# Antibody substitutions against a DUF982 domain-containing protein

The target was a DUF982 domain-containing protein, possibly just one domain of it.

Target sequence: MNIMPRFSPVRVVRSSTGEIKTVGSADDAWKTLLDDWPADEGNCFMSALLICMEVQLGERSPEEARVAFIDAAMEAGVPLLS

Starting antibody Fv, with heavy (HC) and light (LC) chains each numbered sequentially: VH: QVQLQESGPGLVKPSETLSLTCTVSGGSVNNPYLASGWIRQPPGKGLEWIGSIDHSRSTSYNPSLKSRVTISVDTSKNQFSLKMNSMTAADTAVYYCARAAIVPAGRRGGGISYLFDYWGQGTLVTVSS VL: QSALTQPPSVSGAPGQRVAISCTGSSANIGAGNYVHWYQQLPRTAPKLLIYGNSLRPSGVPDRFSGSQSGTSASLVITGLQPEDEADYFCQSYDDSLDAEVFGTGTKVTVL

Here is the predicted structure of the unmutated complex.
Amino acid sequence: MNIMPRFSPVRVVRSSTGEIKTVGSADDAWKTLLDDWPADEGNCFMSALLICMEVQLGERSPEEARVAFIDAAMEAGVPLLS
Amino acid sequence: QVQLQESGPGLVKPSETLSLTCTVSGGSVNNPYLASGWIRQPPGKGLEWIGSIDHSRSTSYNPSLKSRVTISVDTSKNQFSLKMNSMTAADTAVYYCARAAIVPAGRRGGGISYLFDYWGQGTLVTVSS
Amino acid sequence: QSALTQPPSVSGAPGQRVAISCTGSSANIGAGNYVHWYQQLPRTAPKLLIYGNSLRPSGVPDRFSGSQSGTSASLVITGLQPEDEADYFCQSYDDSLDAEVFGTGTKVTVL
Repeated sequence: MNIMPRFSPVRVVRSSTGEIKTVGSADDAWKTLLDDWPADEGNCFMSALLICMEVQLGERSPEEARVAFIDAAMEAGVPLLS
Repeated sequence: QVQLQESGPGLVKPSETLSLTCTVSGGSVNNPYLASGWIRQPPGKGLEWIGSIDHSRSTSYNPSLKSRVTISVDTSKNQFSLKMNSMTAADTAVYYCARAAIVPAGRRGGGISYLFDYWGQGTLVTVSS
Repeated sequence: QSALTQPPSVSGAPGQRVAISCTGSSANIGAGNYVHWYQQLPRTAPKLLIYGNSLRPSGVPDRFSGSQSGTSASLVITGLQPEDEADYFCQSYDDSLDAEVFGTGTKVTVL
């Protein structure tokens, strides 16, 4: 419940800053999608927000959030490392 | 699985205050990703958003009802509540509580909006003298 | 107060396609605000059907689809089934009212 679900980290590169951000949880992903996402259009963005919220509520597996976040990054053209 | 259940009186006299409680099981009202909302449906009519409250107790109310409505949360009981003053016959409706995901209102991330992903069964409130 | 208008009813035979419009304004759908759809089966609470204009929650059949264009949105049901007989409501945020707004509702009748 208060335990932060974890998944194998995904590293993203912010094209405007070159900063590498490590995303290892649904909470990390949710914050990243809301705070500094370069384009918040498209189905993958909205789907990832909802899936990340549901993972934090224990309603979905952490891997579902990881996949959804990767899909949103690919949709938005956010570079992924590894 | 999360469940929401409304409780309160089914009959309210005109000019009196409606007080309803929503009990949440299988999830927490004190969650930063969620808000708690109240929606009503007059018999044979559509849905009307009353208001919502988030985990920090920030409230949003339908401006058409705001002067009469208070929504509050009790985290120790895992409940949230609706008070609506000065009830009239026009307020006769089925009242639903609902869980809301907090999402962007629009594609460009403007304000926030509430996506109601789980609803209670509803409780009929009749305002009658 | 509803800023989203829907036809009061639509009907179709089993297997057919029906479409439900949700007409808004520049203050809501036309501002780029998302449209969500709810299904309300007879004597039950609404259930989330479509979110973010076109996304289906888990468990919603792919015969339900949503779209948005300009100031309007559409919910399409293909392969209409008897269990689809229900009321359908759209929802969007209205920037001028500072409120969540639901559509006027559409009753789908399966003939």

All structures and binding effects here are a model's predictions, not measurements.

## Trial 1

HC leucine 115 to glutamine was paired with LC leucine 55 to glutamate. HC Leu115, in CDR-H3, had rested on target Leu50, and LC Leu55, in CDR-L2, on target Asn43, Met46 and Ser47.

The pair hurt predicted binding badly and was dropped. The complex could not be placed reliably, leaving no new contacts to interpret. Putting polar groups against leucine and methionine may have been costly.

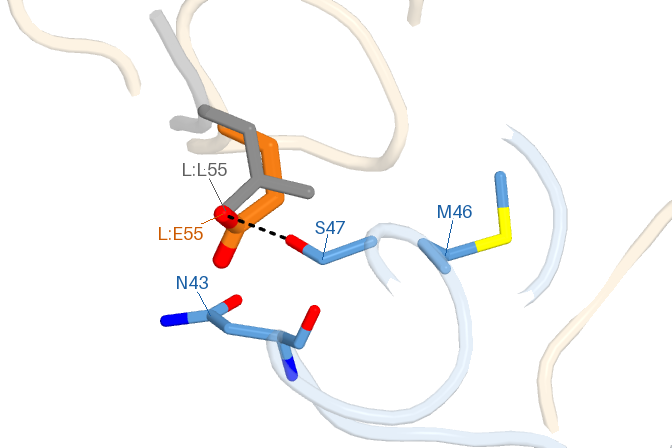
LC leucine 55 to glutamate beside target Asn43, Met46 and Ser47, with the old side chain gray, the new one orange and target residues blue. Only one of the repeated predictions is pictured each time, with dashes for its possible hydrogen bonds; the discussion ignores those that don't recur across predictions.

## Trial 2

CDR-H3 received HC arginine 107 to proline and HC aspartate 117 to tyrosine. HC Arg107 had grazed target Asp40 and Glu41, while HC Asp117 sat near the like charge of target Glu54.

The substitutions were a predicted improvement, and this became the working design. HC Tyr117 packed on target Leu50, Met53 and Glu54 and hydrogen-bonded to Glu54, while HC Pro107 remained peripheral. HC Tyr118 gained contacts with target Leu57 and Glu59, although HC Arg99 lost its salt bridge to Glu59, and HC Tyr33 and Leu115 lost some packing. Replacing repulsion with a ring that both packs and donates a hydrogen bond plausibly helped, but neither substitution was tested alone.

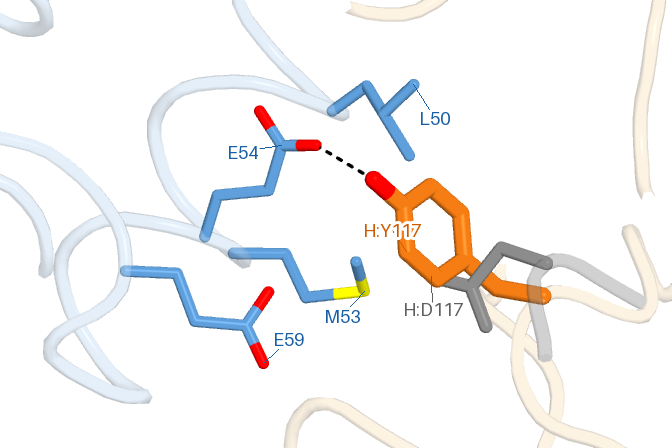
HC aspartate 117 to tyrosine with target Leu50, Met53, Glu54 and Glu59.

## Trial 3

Next came LC tyrosine 34 to serine, in CDR-L1, and LC tyrosine 51 to histidine, in the framework. Both tyrosines had lain against target Met46, and LC Tyr51 also covered target Ser47 and Leu50.

Predicted binding was sharply down, so both tyrosines stayed. LC Ser34 hardly reached Met46, and LC His51 held only Leu50. Methionine packs well against aromatic rings, and this one had probably lost too much cover.

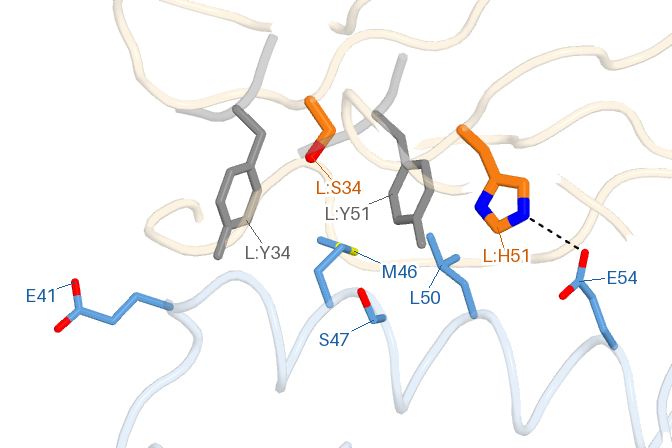
LC tyrosine 51 to histidine and tyrosine 34 to serine near target Met46, Ser47 and Leu50.

## Trial 4

HC glycine 109 to serine accompanied HC tyrosine 117 to aspartate. HC Gly109, in CDR-H3, had no stable contact, whereas HC Tyr117 engaged target Leu50, Met53 and Glu54.

With these in place, predicted binding fell, and neither was kept. HC Ser109 found no partner, and HC Asp117 only brushed target Met53. The HC Arg99 salt bridge returned, but HC Tyr118 left target Leu57 and Glu59. This largely reversed the contact changes of trial 2, supporting the value of HC Tyr117, though the serine may also have mattered.

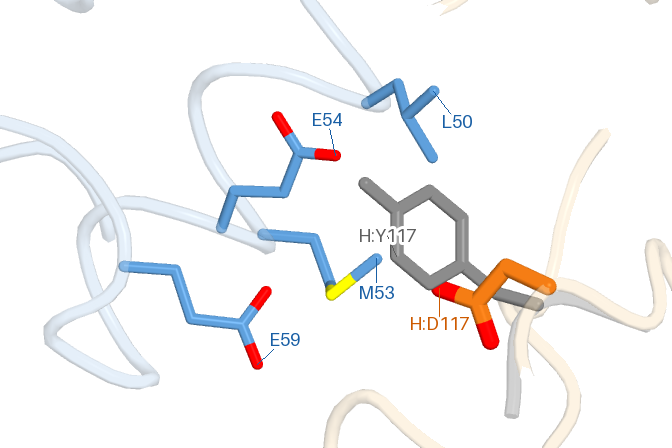
HC tyrosine 117 to aspartate with target Leu50, Met53, Glu54 and Glu59.

## Trial 5

This trial combined HC leucine 34 to tyrosine, in CDR-H1, with HC valine 103 to isoleucine, in CDR-H3. HC Leu34 had nestled against target Met53 and Leu57, and HC Val103 against target Met46.

The combination hurt modelled binding severely and was discarded. No dependable binding arrangement emerged. Both side chains had grown, and the much bulkier tyrosine may not have fitted its site.

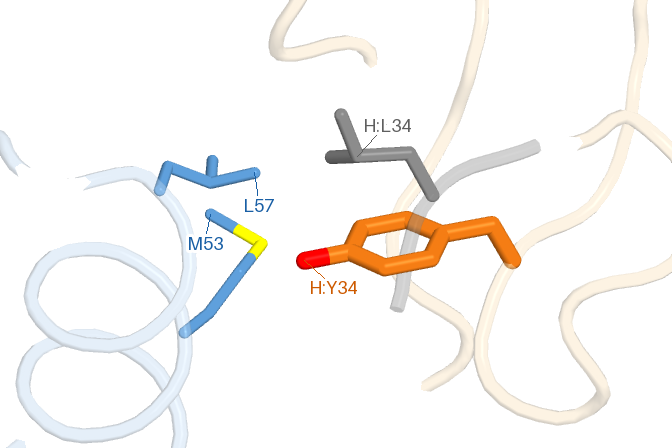
HC leucine 34 to tyrosine near target Met53 and Leu57.

## Trial 6

The substitutions were LC tyrosine 51 to leucine and LC leucine 55 to isoleucine. Between them, the old residues had covered target Asn43, Met46, Ser47 and Leu50.

They were a setback for predicted binding and were not adopted. LC Leu51 touched only Leu50, and LC Ile55 kept Asn43 and Met46, so neither covered Ser47. Both were still hydrophobic, suggesting that shape and reach mattered on this helix too.

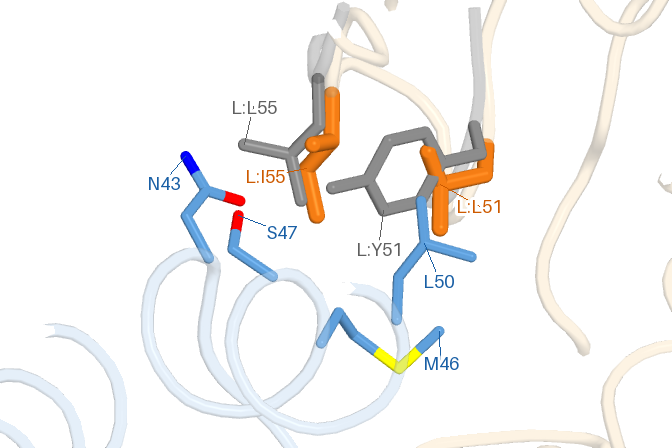
LC leucine 55 to isoleucine and tyrosine 51 to leucine with target Asn43, Met46, Ser47 and Leu50.

## Trial 7

HC leucine 115 to aspartate was tried with LC leucine 55 to threonine. HC Leu115 now only skimmed target Leu50, while LC Leu55 still spanned target Asn43, Met46 and Ser47.

Computed binding was far down, and the working design stood. LC Thr55 retained only Ser47, LC Tyr51 lost Met46, and HC Tyr117 lost Leu50. New hydrogen bonds from the LC backbone to target Glu54 and Arg60 apparently did not compensate. Thinner packing and a charge at HC Asp115, beside hydrophobic Leu50, could both have contributed.

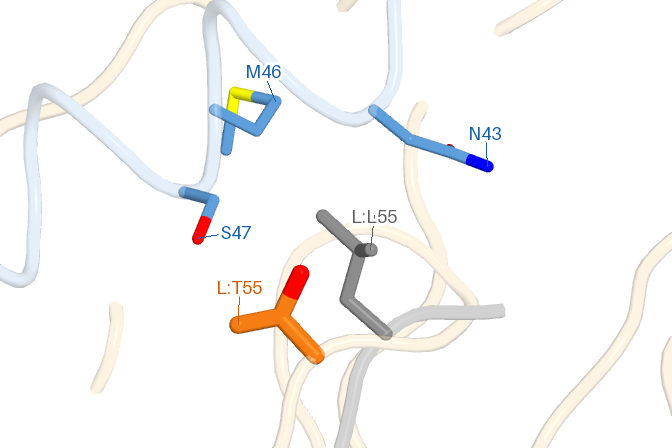
LC leucine 55 to threonine beside target Asn43, Met46 and Ser47.

## Trial 8

HC asparagine 31 to serine, in CDR-H1, came with HC arginine 108 to glycine, in CDR-H3. HC Asn31 had lightly touched target Leu57, and HC Arg108 had no consistent partner.

With both in place, predicted binding rose, and this became the working design. Neither new residue made a lasting contact, so the contacts did not explain the gain. Glycine may have let the loop settle differently, but that is conjecture.

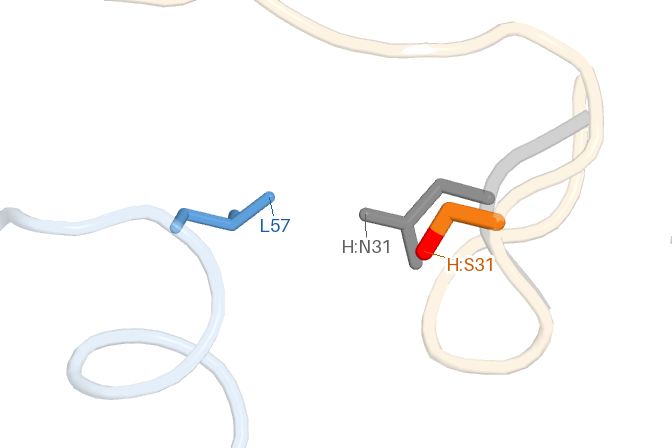
HC asparagine 31 to serine near target Leu57.

## Trial 9

HC valine 103 to isoleucine was paired with LC leucine 55 to asparagine. Both old residues had touched target Met46, with LC Leu55 also on target Asn43 and Ser47.

The pair neither helped nor hurt predicted binding appreciably and was not carried forward. HC Ile103 kept Met46, and HC Leu115 regained target Leu50. LC Asn55 lost Met46 and Ser47 but packed on Asn43 and hydrogen-bonded to its backbone. Asparagine resembles leucine in shape, and that bond may have offset the lost packing.

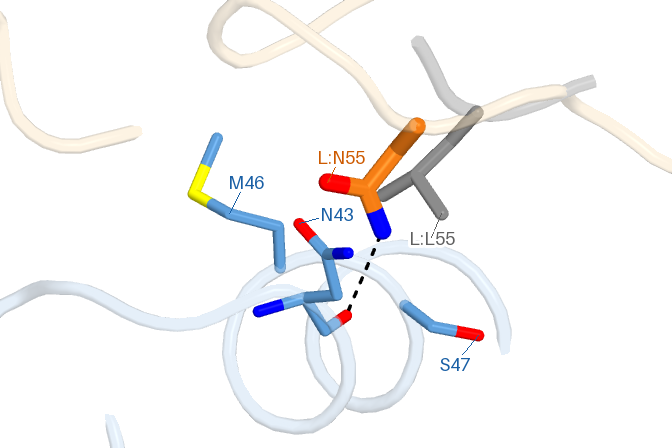
LC leucine 55 to asparagine beside target Asn43, Met46 and Ser47.

## Trial 10

Here the substitutions were HC tyrosine 33 to asparagine and HC proline 107 to tyrosine. HC Tyr33, in CDR-H1, had packed on target Asp27, Trp30 and Gln56, hydrogen-bonding to Asp27 and Gln56. HC Pro107 by now rested on target Glu41.

These were a major predicted setback and were rejected. HC Asn33 kept Trp30 and the Gln56 bond but lost Asp27, while HC Tyr107 still met Glu41. Asparagine was probably too short to bridge the site, and removing proline may also have loosened CDR-H3.

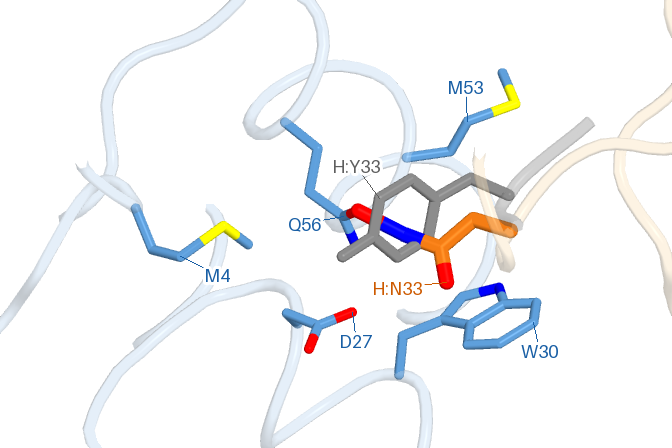
HC tyrosine 33 to asparagine with target Asp27, Trp30 and Gln56.

## Trial 11

HC serine 56 to threonine, in CDR-H2, accompanied HC valine 103 to isoleucine. HC Ser56 had no regular contact, and HC Val103 lay on target Met46.

Predicted binding was essentially flat, leaving the working design unchanged. HC Thr56 made no lasting contact, and HC Ile103 again met Met46. With isoleucine apparently tolerated twice, HC Tyr34 became the likelier cause of the loss in trial 5.

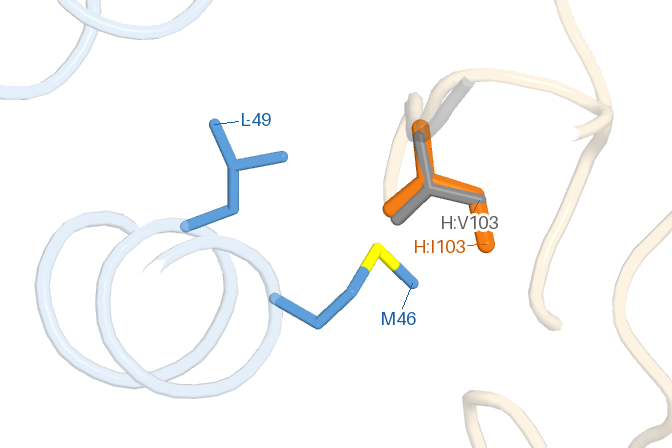
HC valine 103 to isoleucine near target Met46 and Leu49.

## Trial 12

HC leucine 34 to serine was combined with LC leucine 55 to serine. The HC leucine had covered target Met53 and Leu57, and the LC leucine target Asn43, Met46 and Ser47.

With the serines in place, modelled binding fell steeply, so both leucines stayed. HC Ser34 scarcely touched Met53, LC Ser55 made only a hydrogen bond to Ser47, and HC Tyr117 lost target Glu54. Despite a few contacts gained elsewhere, serine was probably too small to cover either patch.

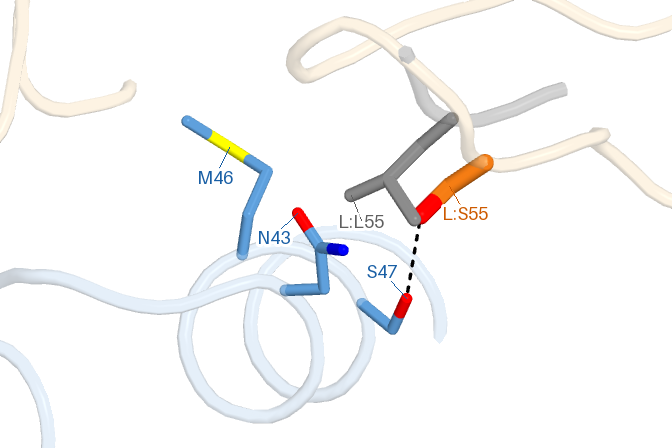
LC leucine 55 to serine beside target Asn43, Met46 and Ser47.

## Trial 13

This trial made LC tyrosine 34 to valine and LC tyrosine 51 to leucine. LC Tyr34 had packed on target Met46 and now also hydrogen-bonded to the backbone of target Asp40. LC Tyr51 had covered target Met46, Ser47 and Leu50.

The pair hurt predicted binding and was set aside. LC Val34 had no stable contact, and LC Leu51 again held only Leu50. As in trial 3, both rings were gone from Met46, and smaller hydrophobic side chains seemed unable to stand in.

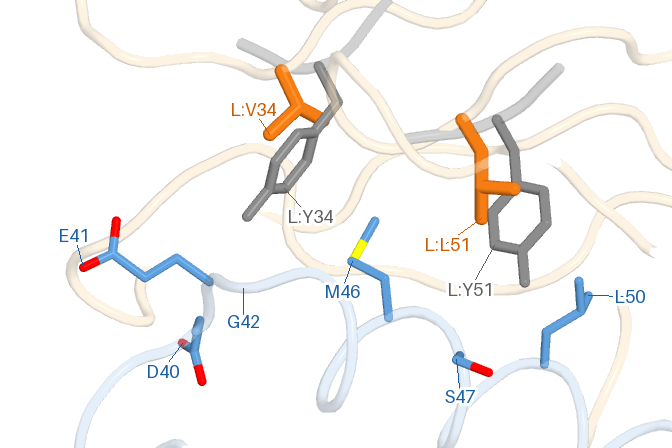
LC tyrosine 51 to leucine and tyrosine 34 to valine near target Asp40, Met46, Ser47 and Leu50.

## Trial 14

CDR-H1 received HC proline 32 to aspartate and HC tyrosine 33 to arginine. HC Pro32 had grazed target Trp30, while HC Tyr33 bridged target Asp27, Trp30 and Gln56.

This was a setback for computed binding and was not kept. HC Arg33 formed a salt bridge with Asp27 and stayed on Trp30, but lost Gln56 and approached positively charged target Lys31. HC Asp32 only brushed target Gln56 and Leu57. Repulsion and the lost hydrogen bond may have outweighed the salt bridge.

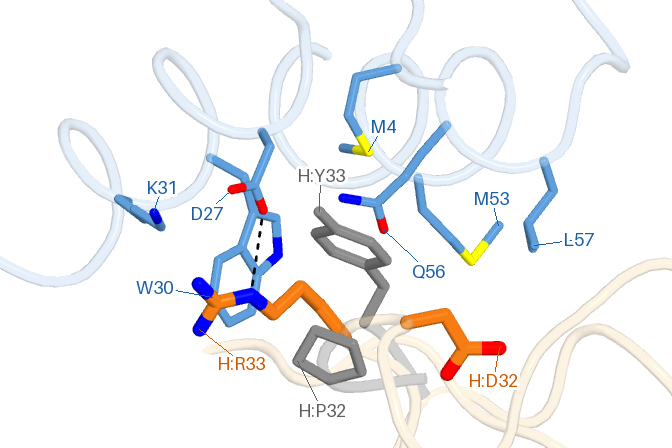
HC tyrosine 33 to arginine and proline 32 to aspartate with target Asp27, Trp30, Lys31 and Gln56.

## Trial 15

The same positions took HC proline 32 to methionine and HC tyrosine 33 to histidine. The proline had been marginal at target Trp30, while the tyrosine packed there and hydrogen-bonded to target Asp27 and Gln56.

Predicted binding was down, so the working design remained. HC Met32 packed on target Trp30 and Lys31. HC His33 bonded to Asp27 and touched target Trp30, Met53 and Gln56, but lacked the Gln56 bond. Like asparagine and arginine, it managed only one of tyrosine's two polar links. Losing proline's rigidity may also have counted.

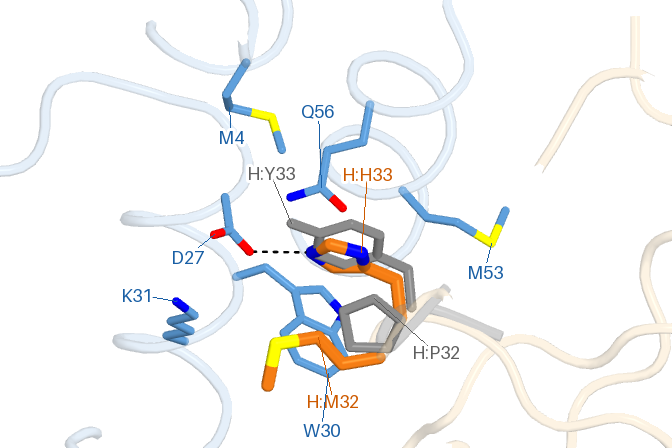
HC tyrosine 33 to histidine and proline 32 to methionine with target Asp27, Trp30, Lys31, Met53 and Gln56.

## Trial 16

HC tyrosine 117 to asparagine came with LC leucine 55 to histidine. The tyrosine had engaged target Leu50, Met53 and Glu54, and the leucine target Asn43, Met46 and Ser47.

With these in place, predicted binding fell heavily, and both were discarded. The modelled arrangement was too uncertain to read contacts from. Disturbing two packing sites on one helix was a plausible cause.

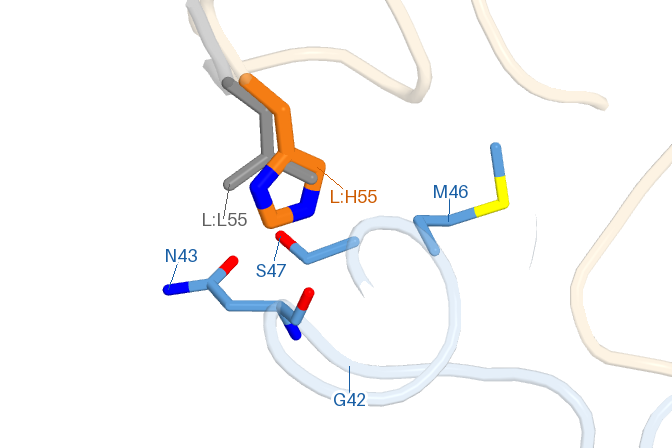
LC leucine 55 to histidine near target Asn43, Met46 and Ser47.

## Trial 17

HC isoleucine 102 to methionine, in CDR-H3, was paired with LC tyrosine 51 to threonine. HC Ile102 had just reached target Leu34, while LC Tyr51 lay across target Met46, Ser47 and Leu50.

The pair hurt predicted binding greatly and was dropped. HC Met102 remained marginal, and LC Thr51 kept only Leu50. Every replacement of LC Tyr51 had lost Met46 and Ser47, suggesting that its reach mattered, although it was never changed alone.

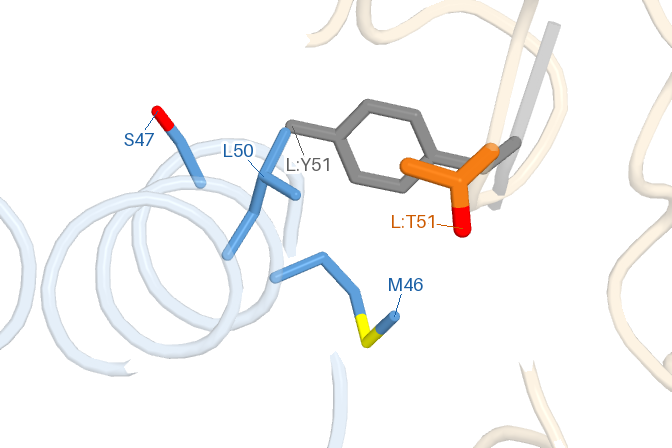
LC tyrosine 51 to threonine with target Met46, Ser47 and Leu50.

## What the target wants from a binder

The best design came from trial 8 and carried HC asparagine 31 to serine, arginine 107 to proline, arginine 108 to glycine and aspartate 117 to tyrosine. Its predicted binding was far better than at the start, with moderate confidence in the interface.

Final sequence: VH: QVQLQESGPGLVKPSETLSLTCTVSGGSVNSPYLASGWIRQPPGKGLEWIGSIDHSRSTSYNPSLKSRVTISVDTSKNQFSLKMNSMTAADTAVYYCARAAIVPAGPGGGGISYLFYYWGQGTLVTVSS VL: QSALTQPPSVSGAPGQRVAISCTGSSANIGAGNYVHWYQQLPRTAPKLLIYGNSLRPSGVPDRFSGSQSGTSASLVITGLQPEDEADYFCQSYDDSLDAEVFGTGTKVTVL

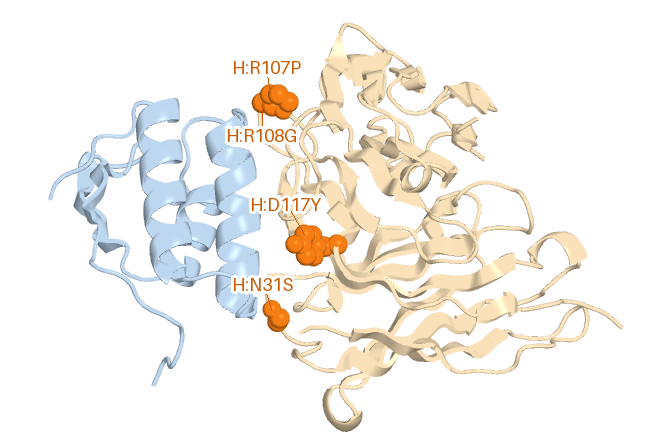
The final complex, with the target pale blue, the binder pale orange and the side chains that differ from the start as orange spheres.

The predictions favored covering the target's helical strip of Met46, Leu50, Met53 and Leu57 with aromatic and aliphatic side chains. Around target Met46, that meant tyrosines at LC 34 and 51, valine or isoleucine at HC 103, and leucine at LC 55, where asparagine also seemed tolerated. Target Met53 and Leu57 suited leucine at HC 34, while HC Pro104 covered target Phe45 and Leu49.

At the polar edges, the models favored tyrosines that both packed and hydrogen-bonded: HC Tyr33 with target Asp27 and Gln56, HC Tyr117 with target Glu54, HC Tyr118 with target Glu59, and LC Tyr34 with the target Asp40 backbone.

Since substitutions came in pairs, individual preferences remain inferences. The predictions argued against an acid beside target Glu54, arginine near target Lys31, charged or polar replacements for HC Leu115, much larger or smaller residues at HC 34, and shortening the tyrosines that spanned several target residues.